Biochemist: The target is a putative zinc ribbon domain-containing protein from Bacillota, possibly a single domain of it: MKICQSCGMGIEQDEQKGTNVDATLSEEYCIFCFKDGAFTNDLTIDQYVEIGLDYSPEYQAAGTEEEKTRIKVQARTYLATLKRWK

The starting nanobody, numbered sequentially along its chain, is: QVQLVESGGGLVQPGGSLRLSCAASGSLNIFSTMGWYRQAPGKQRELVAHISFFGTTKYADSVKGRFTISRDNAKNTVYLQMNSLKPEDTAVYYCNEEGVLLSGPKGGDIIIYDSWGQGTQVTVSS

A model of the two together, with the target as the first chain:
Amino acid sequence: MKICQSCGMGIEQDEQKGTNVDATLSEEYCIFCFKDGAFTNDLTIDQYVEIGLDYSPEYQAAGTEEEKTRIKVQARTYLATLKRWK
Amino acid sequence: QVQLVESGGGLVQPGGSLRLSCAASGSLNIFSTMGWYRQAPGKQRELVAHISFFGTTKYADSVKGRFTISRDNAKNTVYLQMNSLKPEDTAVYYCNEEGVLLSGPKGGDIIIYDSWGQGTQVTVSS
């Protein structure tokens, strides 16, 4: 299964794919993350995780700081495996 | 856009079991959660269970020990195994996905998804 190497979203369908500088479809990044050969934001991995987790019901419902830390580490570790963040 | 397709509802006797499925048409990202809500006639929609991308689950107290949510990442599908069904479990069950995409021409543009399936009827006859 093809996944966006920036956010982990599935990009099996052409309409989910971003665009390269030559207007061809990206096979590595989704339409939300990648347009005209460039990422749509310049966030660092830490900024990306912090912003995304602010909207995560799982993170907001965490009952302890240890659980929050686990969720954050898990998210960052997963993103670090994706091409954009290596 | 993610589309949600539910299946598995039906009529069952008290004490019986059903398994609901919800297939997402696209892959979820790491900030997404999927879950099941239900709505009985004359009542507000209530959370039944949800599961995060990484597998963390949460259940309504009324279903703990009887219902199990799970996911199959290869199929982008979540399941609700409902055991020991009771008449009070009778409701329309809705699949839901909440998600966020960090996108846009400036850093930190945020797109929030809150998508719902059409619902599947579960009826537990007394």

Structural biologist: All structures and binding changes here are computed predictions, not laboratory measurements.

Biochemist: Do F31N in CDR1 and K106T in CDR3 render the binder less effective at binding the target?

Structural biologist: Yes, far less effective by prediction, so the starting design remains the current lead. Its Phe31 nestles against the target's helical Tyr48, Gly52 and Leu53, while its Lys106 only grazes target Asn41. The variant cannot be placed reliably. Swapping an aromatic ring for a small amide on that hydrophobic surface is the likelier cause, though the edits come together.

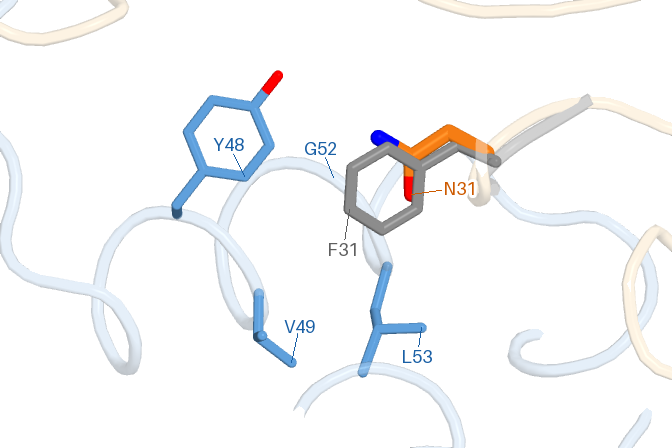
F31N is shown near Tyr48, Gly52 and Leu53, with the old side chain gray, the new one orange and target residues blue. Dashes in these pictures mark polar contacts in a single prediction; some don't hold up in repeat predictions, and the text doesn't count them.

Biochemist: Does the variant with T56Q in CDR2 and L102V in CDR3 weaken or strengthen the association?

Structural biologist: It is predicted to do neither, and is not kept. Binder Thr56 hydrogen-bonds to target Glu58, whereas glutamine only brushes Glu58, Arg70 and Gln74. Val102 loses leucine's backbone hydrogen bond to target Asn41 but still meets Tyr48 and Ile51, which may matter more.

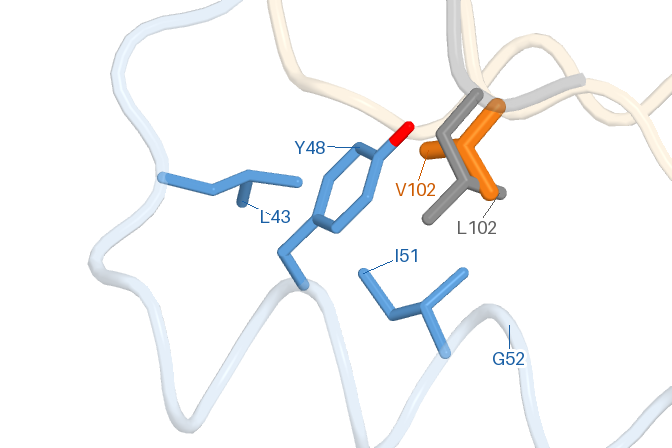
L102V is shown near target Tyr48 and Ile51.

Biochemist: If K106Q went into the binder, would the complex be more or less stable?

Structural biologist: About equally stable in the model. Lysine's faint touch on target Asn41 gives way to no consistent contact, so its charge seems dispensable. Binder Ser27 gains contact with target Met9, but the current lead stays.

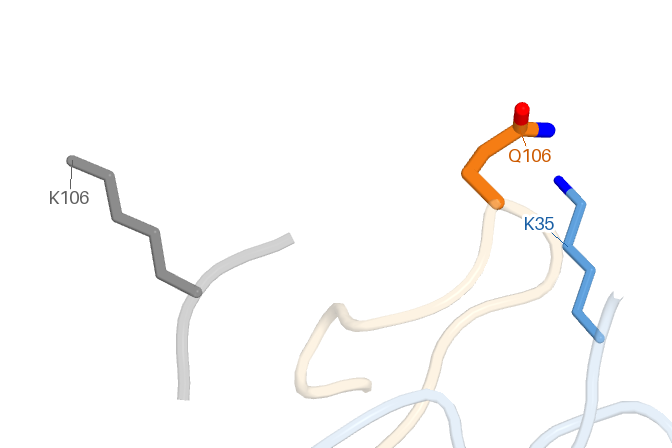
K106Q is shown near target Lys35, with the old binder laid onto the new pose.

Biochemist: Does K106V leave binding intact?

Structural biologist: Yes, predicted binding is essentially untouched, and the edit is not adopted. Valine settles against the target's Leu43 and Ile51, a sensible hydrophobic match, yet the added contact brings no evident benefit.

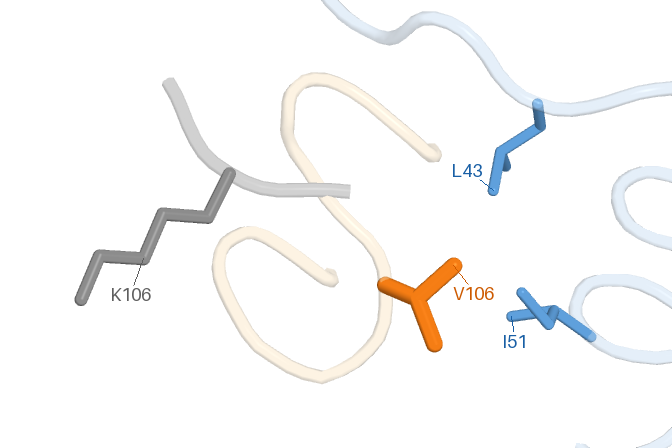
K106V is shown near target Leu43 and Ile51, with the old binder laid onto the new pose.

Biochemist: Does the variant with S103G and G107N, both in CDR3, hold on more tightly?

Structural biologist: Seemingly not; its modelled grip stays similar, and neither edit is kept. Binder Ser103 hydrogen-bonds to the backbone of target Phe32, while glycine merely skims Phe32 and Thr40. Binder position 107 stays peripheral, grazing target Asn41 before and after.

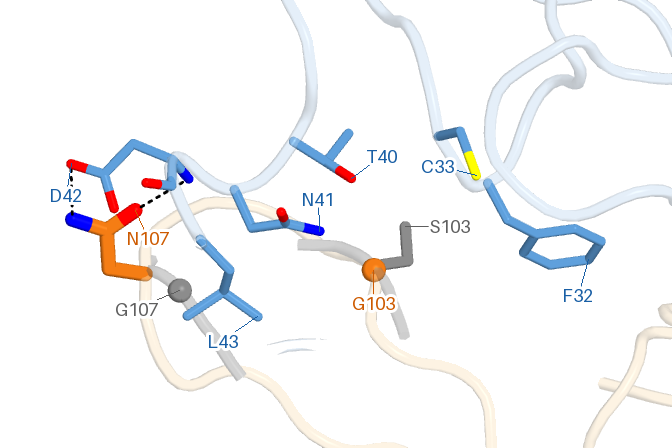
S103G and G107N are shown near target Phe32, Thr40 and Asn41.

Biochemist: How would binding shift with S103G alone?

Structural biologist: The prediction is that it would probably not shift, so the current lead stands. Glycine again gives up the hydrogen bond, lightly touching target Thr40 and Asn41. The serine hydroxyl appears optional.

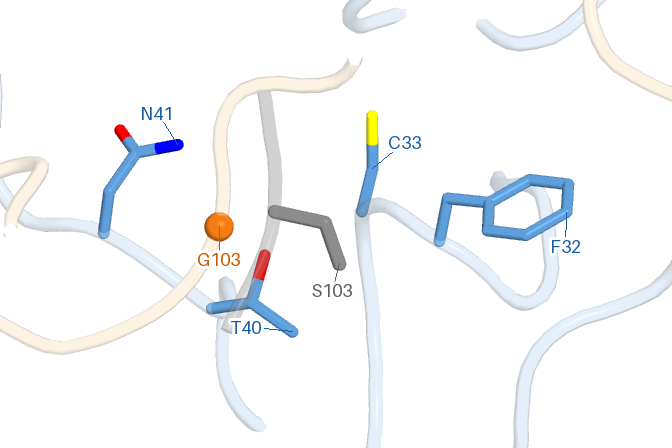
S103G is shown near target Phe32, Thr40 and Asn41.

Biochemist: Do T33H in CDR1 and L102I make the binder less effective?

Structural biologist: No, it is predicted to be equally effective, and both are set aside. Histidine rests on target Pro57 as threonine does. Isoleucine, like valine, drops the backbone bond to target Asn41 and retains Tyr48 and Ile51, suggesting that several aliphatic shapes suit this patch.

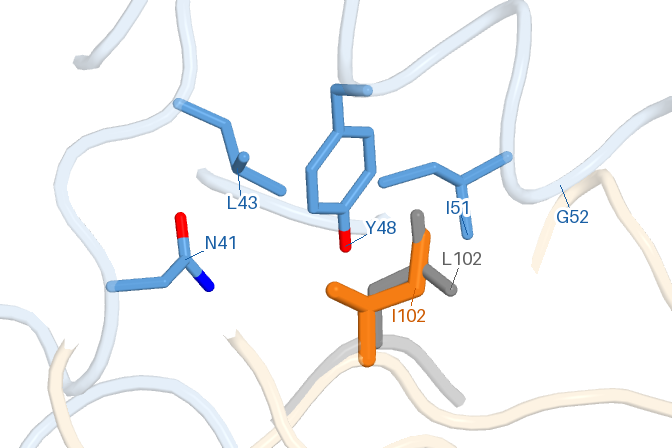
L102I is shown near target Asn41, Tyr48 and Ile51.

Biochemist: Do N29V and I30F in CDR1 weaken or strengthen the association?

Structural biologist: They weaken it in the model, and are discarded. Binder Asn29 lies against the target's Cys7 and Met9 loop, which valine barely reaches. Phe30 keeps isoleucine's partners, target Tyr78 and Leu79, and adds Tyr48. Meanwhile binder Phe54 trades target Tyr78 for Ile71, so the bulkier ring may disturb its neighbors, though either edit could be responsible.

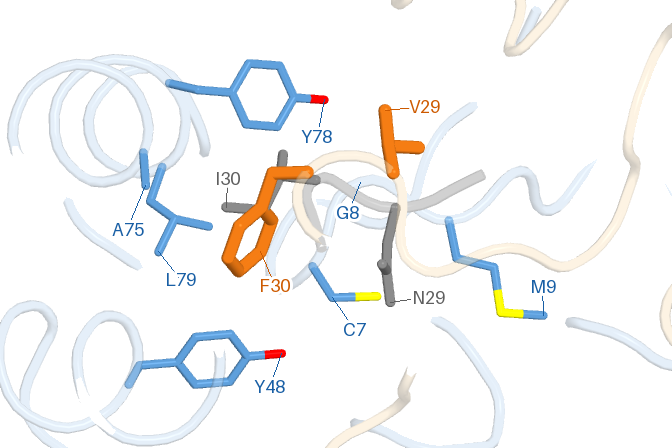
I30F and N29V are shown near target Cys7, Met9, Tyr78 and Leu79.

Biochemist: With N29R and I30T instead, would the complex be more or less stable?

Structural biologist: Less stable by prediction, leaving the current lead in place. Arg29 keeps target Met9 but loses Cys7. Thr30 hydrogen-bonds to the Cys7 backbone and keeps Leu79, but loses Tyr78. The polar bond may not repay the lost packing.

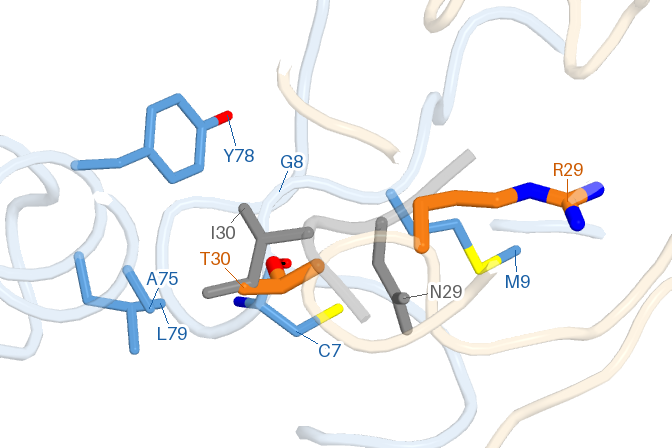
I30T and N29R are shown near target Cys7, Met9, Tyr78 and Leu79.

Biochemist: Do F54S in CDR2 and P105N in CDR3 leave binding intact?

Structural biologist: No, they impair predicted binding and are dropped. Binder Phe54 covers the target's helical Gln74, Ala75 and Tyr78; serine exchanges all that for a hydrogen bond to Glu58. Binder Asn29 and Ile112 also lose contacts. Position 105 grazes target Thr40 either way, so I suspect the missing ring, although removing proline could loosen CDR3.

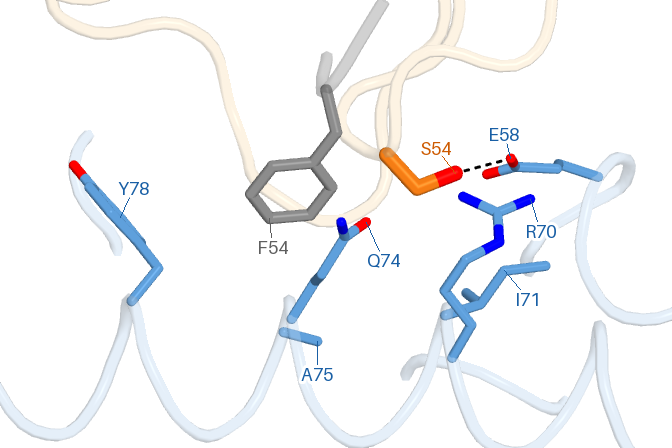
F54S is shown near target Glu58, Gln74, Ala75 and Tyr78.

Biochemist: Does the variant with F31Y and the CDR3 edit I112N hold on more tightly?

Structural biologist: Seemingly not; its computed grip loosens, and it is not kept. Tyr31 hydrogen-bonds to the backbone of target Tyr48 but loses Leu53. Asn112 gives up isoleucine's contact with target Tyr55, and binder Asn29 leaves target Cys7. Both edits add polarity at hydrophobic contacts, so either could contribute.

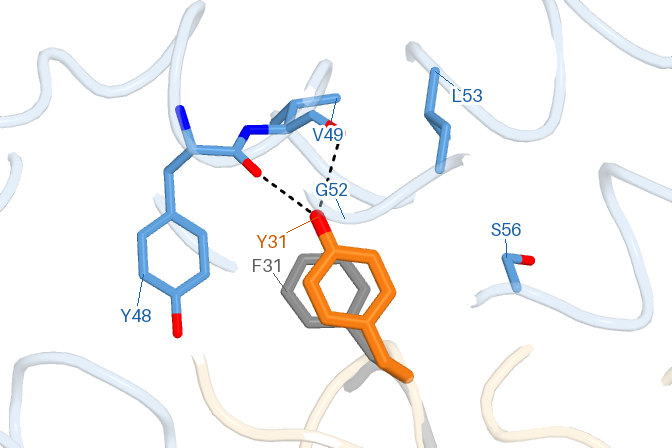
F31Y is shown near target Tyr48, Gly52 and Leu53.

Biochemist: How would binding shift with F31Y alone?

Structural biologist: It would likely weaken, the model says, so phenylalanine stays. Tyrosine keeps target Tyr48, Gly52 and Leu53, adds Ser56 and makes the same backbone hydrogen bond. The contacts do not explain the loss. Perhaps burying a hydroxyl costs more than the bond returns, which would fit the asparagine variant too.

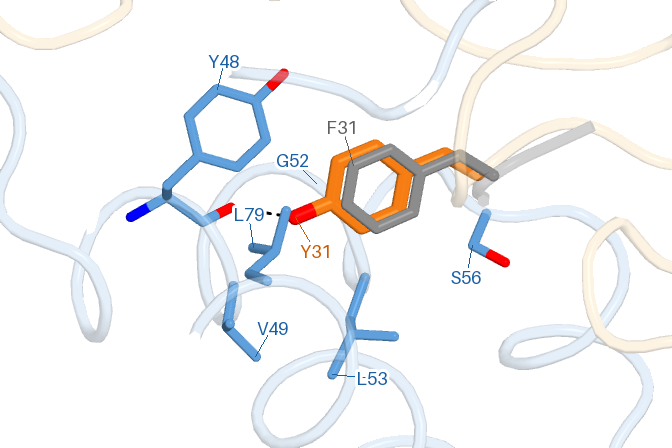
F31Y is shown near target Tyr48, Gly52, Leu53 and Ser56.

Biochemist: Do F54H and T56N render the binder less effective?

Structural biologist: No, more effective by prediction, and this becomes the current lead. His54 loses target Tyr78 but, unlike serine, keeps a ring against Gln74 and Ala75. Asn56 hydrogen-bonds to target Glu58, Arg70 and Gln74, where threonine bonds only to Glu58. Binder Phe31 also gains target Ser56. An amide both donates and accepts hydrogen bonds, and asparagine's length may fit better than glutamine's, but neither edit is isolated.

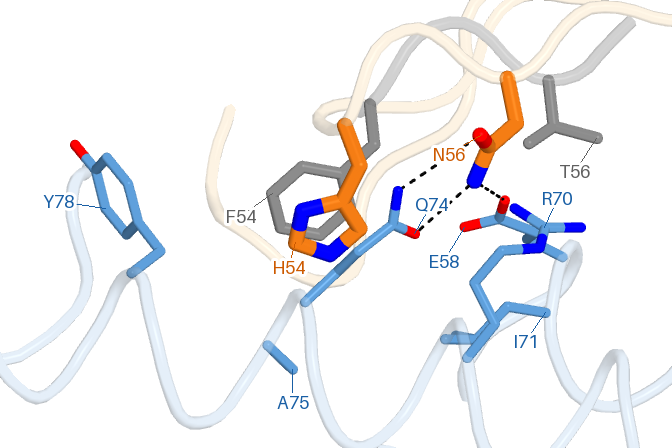
F54H and T56N are shown near target Glu58, Arg70, Gln74 and Ala75.

Biochemist: Do S27N in CDR1 and N56E weaken or strengthen that association?

Structural biologist: Neither, as modelled, so the current lead stays. Glu56 replaces asparagine's network with a salt bridge to target Arg70, and binder Ser52 loses its bond to target Glu58. Asn27 skims target Met9, as serine does, and also Phe32. The binder's Gly26 and Ile30 gain backbone hydrogen bonds to target Gln16 and Cys7. Gains and losses may cancel.

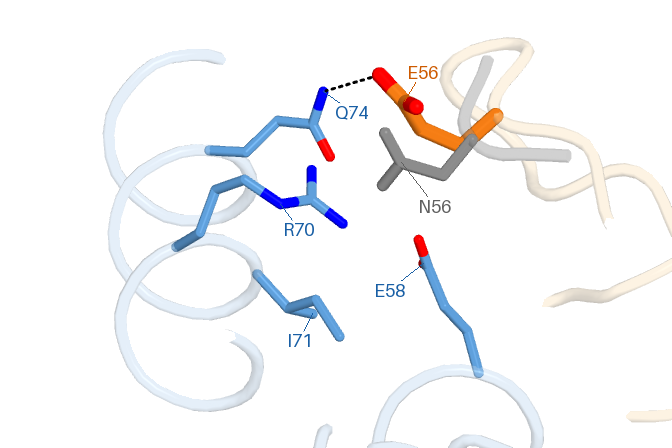
N56E is shown near target Glu58, Arg70 and Gln74.

Biochemist: If S52K in CDR2 and L101G in CDR3 went in, would the complex be more or less stable?

Structural biologist: Far less stable by prediction, and both are rejected. Binder Ser52 hydrogen-bonds to target Glu58, and binder Leu101 leans on target Phe32. No dependable arrangement emerges afterward. Lysine may be too long despite its complementary charge, while glycine removes a hydrophobic side chain; I cannot separate the effects.

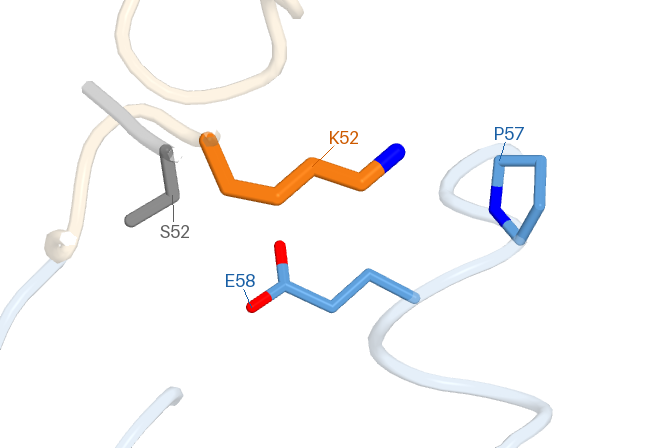
S52K is shown near target Pro57 and Glu58.

Biochemist: Do N29T and the CDR2 edit F53A leave binding intact?

Structural biologist: No, predicted binding suffers, and neither is kept. Thr29 retains target Met9 but loses Cys7, and Ala53 cannot reach target Tyr78 as phenylalanine does. Binder Leu101 picks up target Met9, but that may not make up for the aromatic contact.

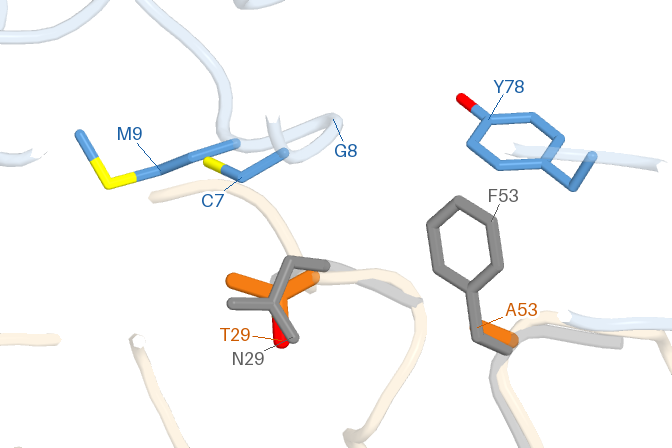
N29T and F53A are shown near target Cys7, Met9 and Tyr78.

Biochemist: Does the L101I variant hold on more tightly?

Structural biologist: Seemingly yes, in the model, and it becomes the current lead. Both side chains sit against target Phe32, so the contacts offer no explanation. Isoleucine's branching near the backbone might steady CDR3 or fit the ring more snugly.

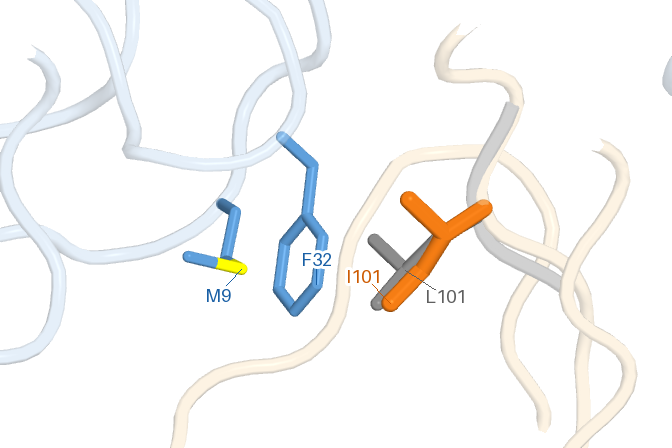
L101I is shown near target Met9 and Phe32.

Biochemist: How would binding shift if the binder took on N29G and the CDR3 edit E98R?

Structural biologist: It is predicted to strengthen, and both join the current lead. Gly29 only skims the target loop where asparagine meets Cys7 and Met9, but binder Ser27 gains a backbone-to-backbone hydrogen bond with target Gly10. Glycine may permit a shape that valine, arginine and threonine do not. Arg98 rests on target Pro57 as glutamate does, and binder Val100 loses target Gly52. Positive charge might suit nearby target Glu58, though no salt bridge appears. Either edit could drive the gain.

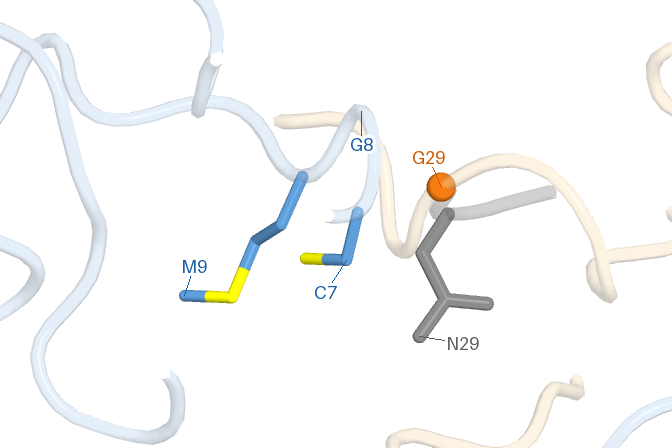
N29G is shown near target Cys7, Gly8 and Met9.

Biochemist: Do I110T and Y113Q in CDR3 render the binder less effective?

Structural biologist: Yes, less effective by prediction, so both are dropped. Thr110 still meets target Tyr55, with less hydrophobic surface than isoleucine. Binder Tyr113 lies against target Phe32, which glutamine hardly touches. Both plausibly thin the cover over aromatic rings.

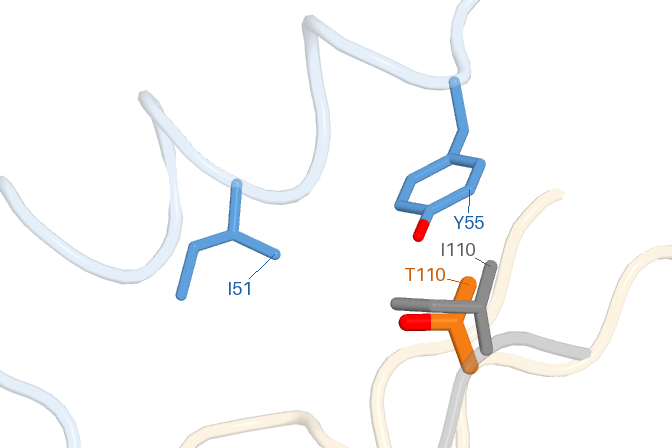
I110T is shown near target Ile51 and Tyr55.

Biochemist: Which design comes out best overall?

Structural biologist: The one carrying N29G, F54H, T56N, E98R and L101I, with a confidently modelled interface and far better predicted binding than the start: QVQLVESGGGLVQPGGSLRLSCAASGSLGIFSTMGWYRQAPGKQRELVAHISFHGNTKYADSVKGRFTISRDNAKNTVYLQMNSLKPEDTAVYYCNERGVILSGPKGGDIIIYDSWGQGTQVTVSS

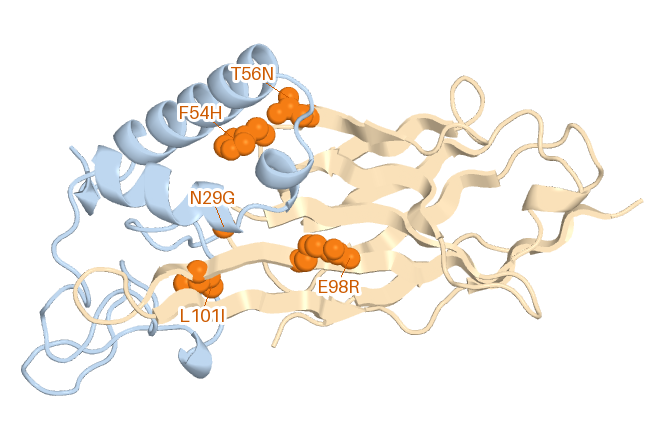
The final complex has the target in pale blue, the binder in pale orange and side chains differing from the start as orange spheres.

Biochemist: What does this target want from a binder?

Structural biologist: The predictions favor hydrophobic cover for its helices and Phe32. That means binder Phe31 against target Tyr48, Gly52 and Leu53, binder Ile30 and Phe53 against target Tyr78, and an aliphatic residue at binder 102 against target Tyr48 and Ile51. Binder Ile101 and Tyr113 cover target Phe32, while binder Val100 and Ile110 cover target Tyr55.

Around target Glu58, Arg70 and Gln74, they favor compact hydrogen-bonding residues, binder Ser52 and Asn56, beside a ring such as His54. Binder Gly29, paired with Arg98, accompanies backbone bonding to the target's N-terminal loop. Binder positions 103 and 106 look tolerant.

They disfavor even an added hydroxyl on binder Phe31 and, on evidence from paired edits, shrinking binder 53, 54 or 101, lengthening 52, or making the hydrophobic contacts polar.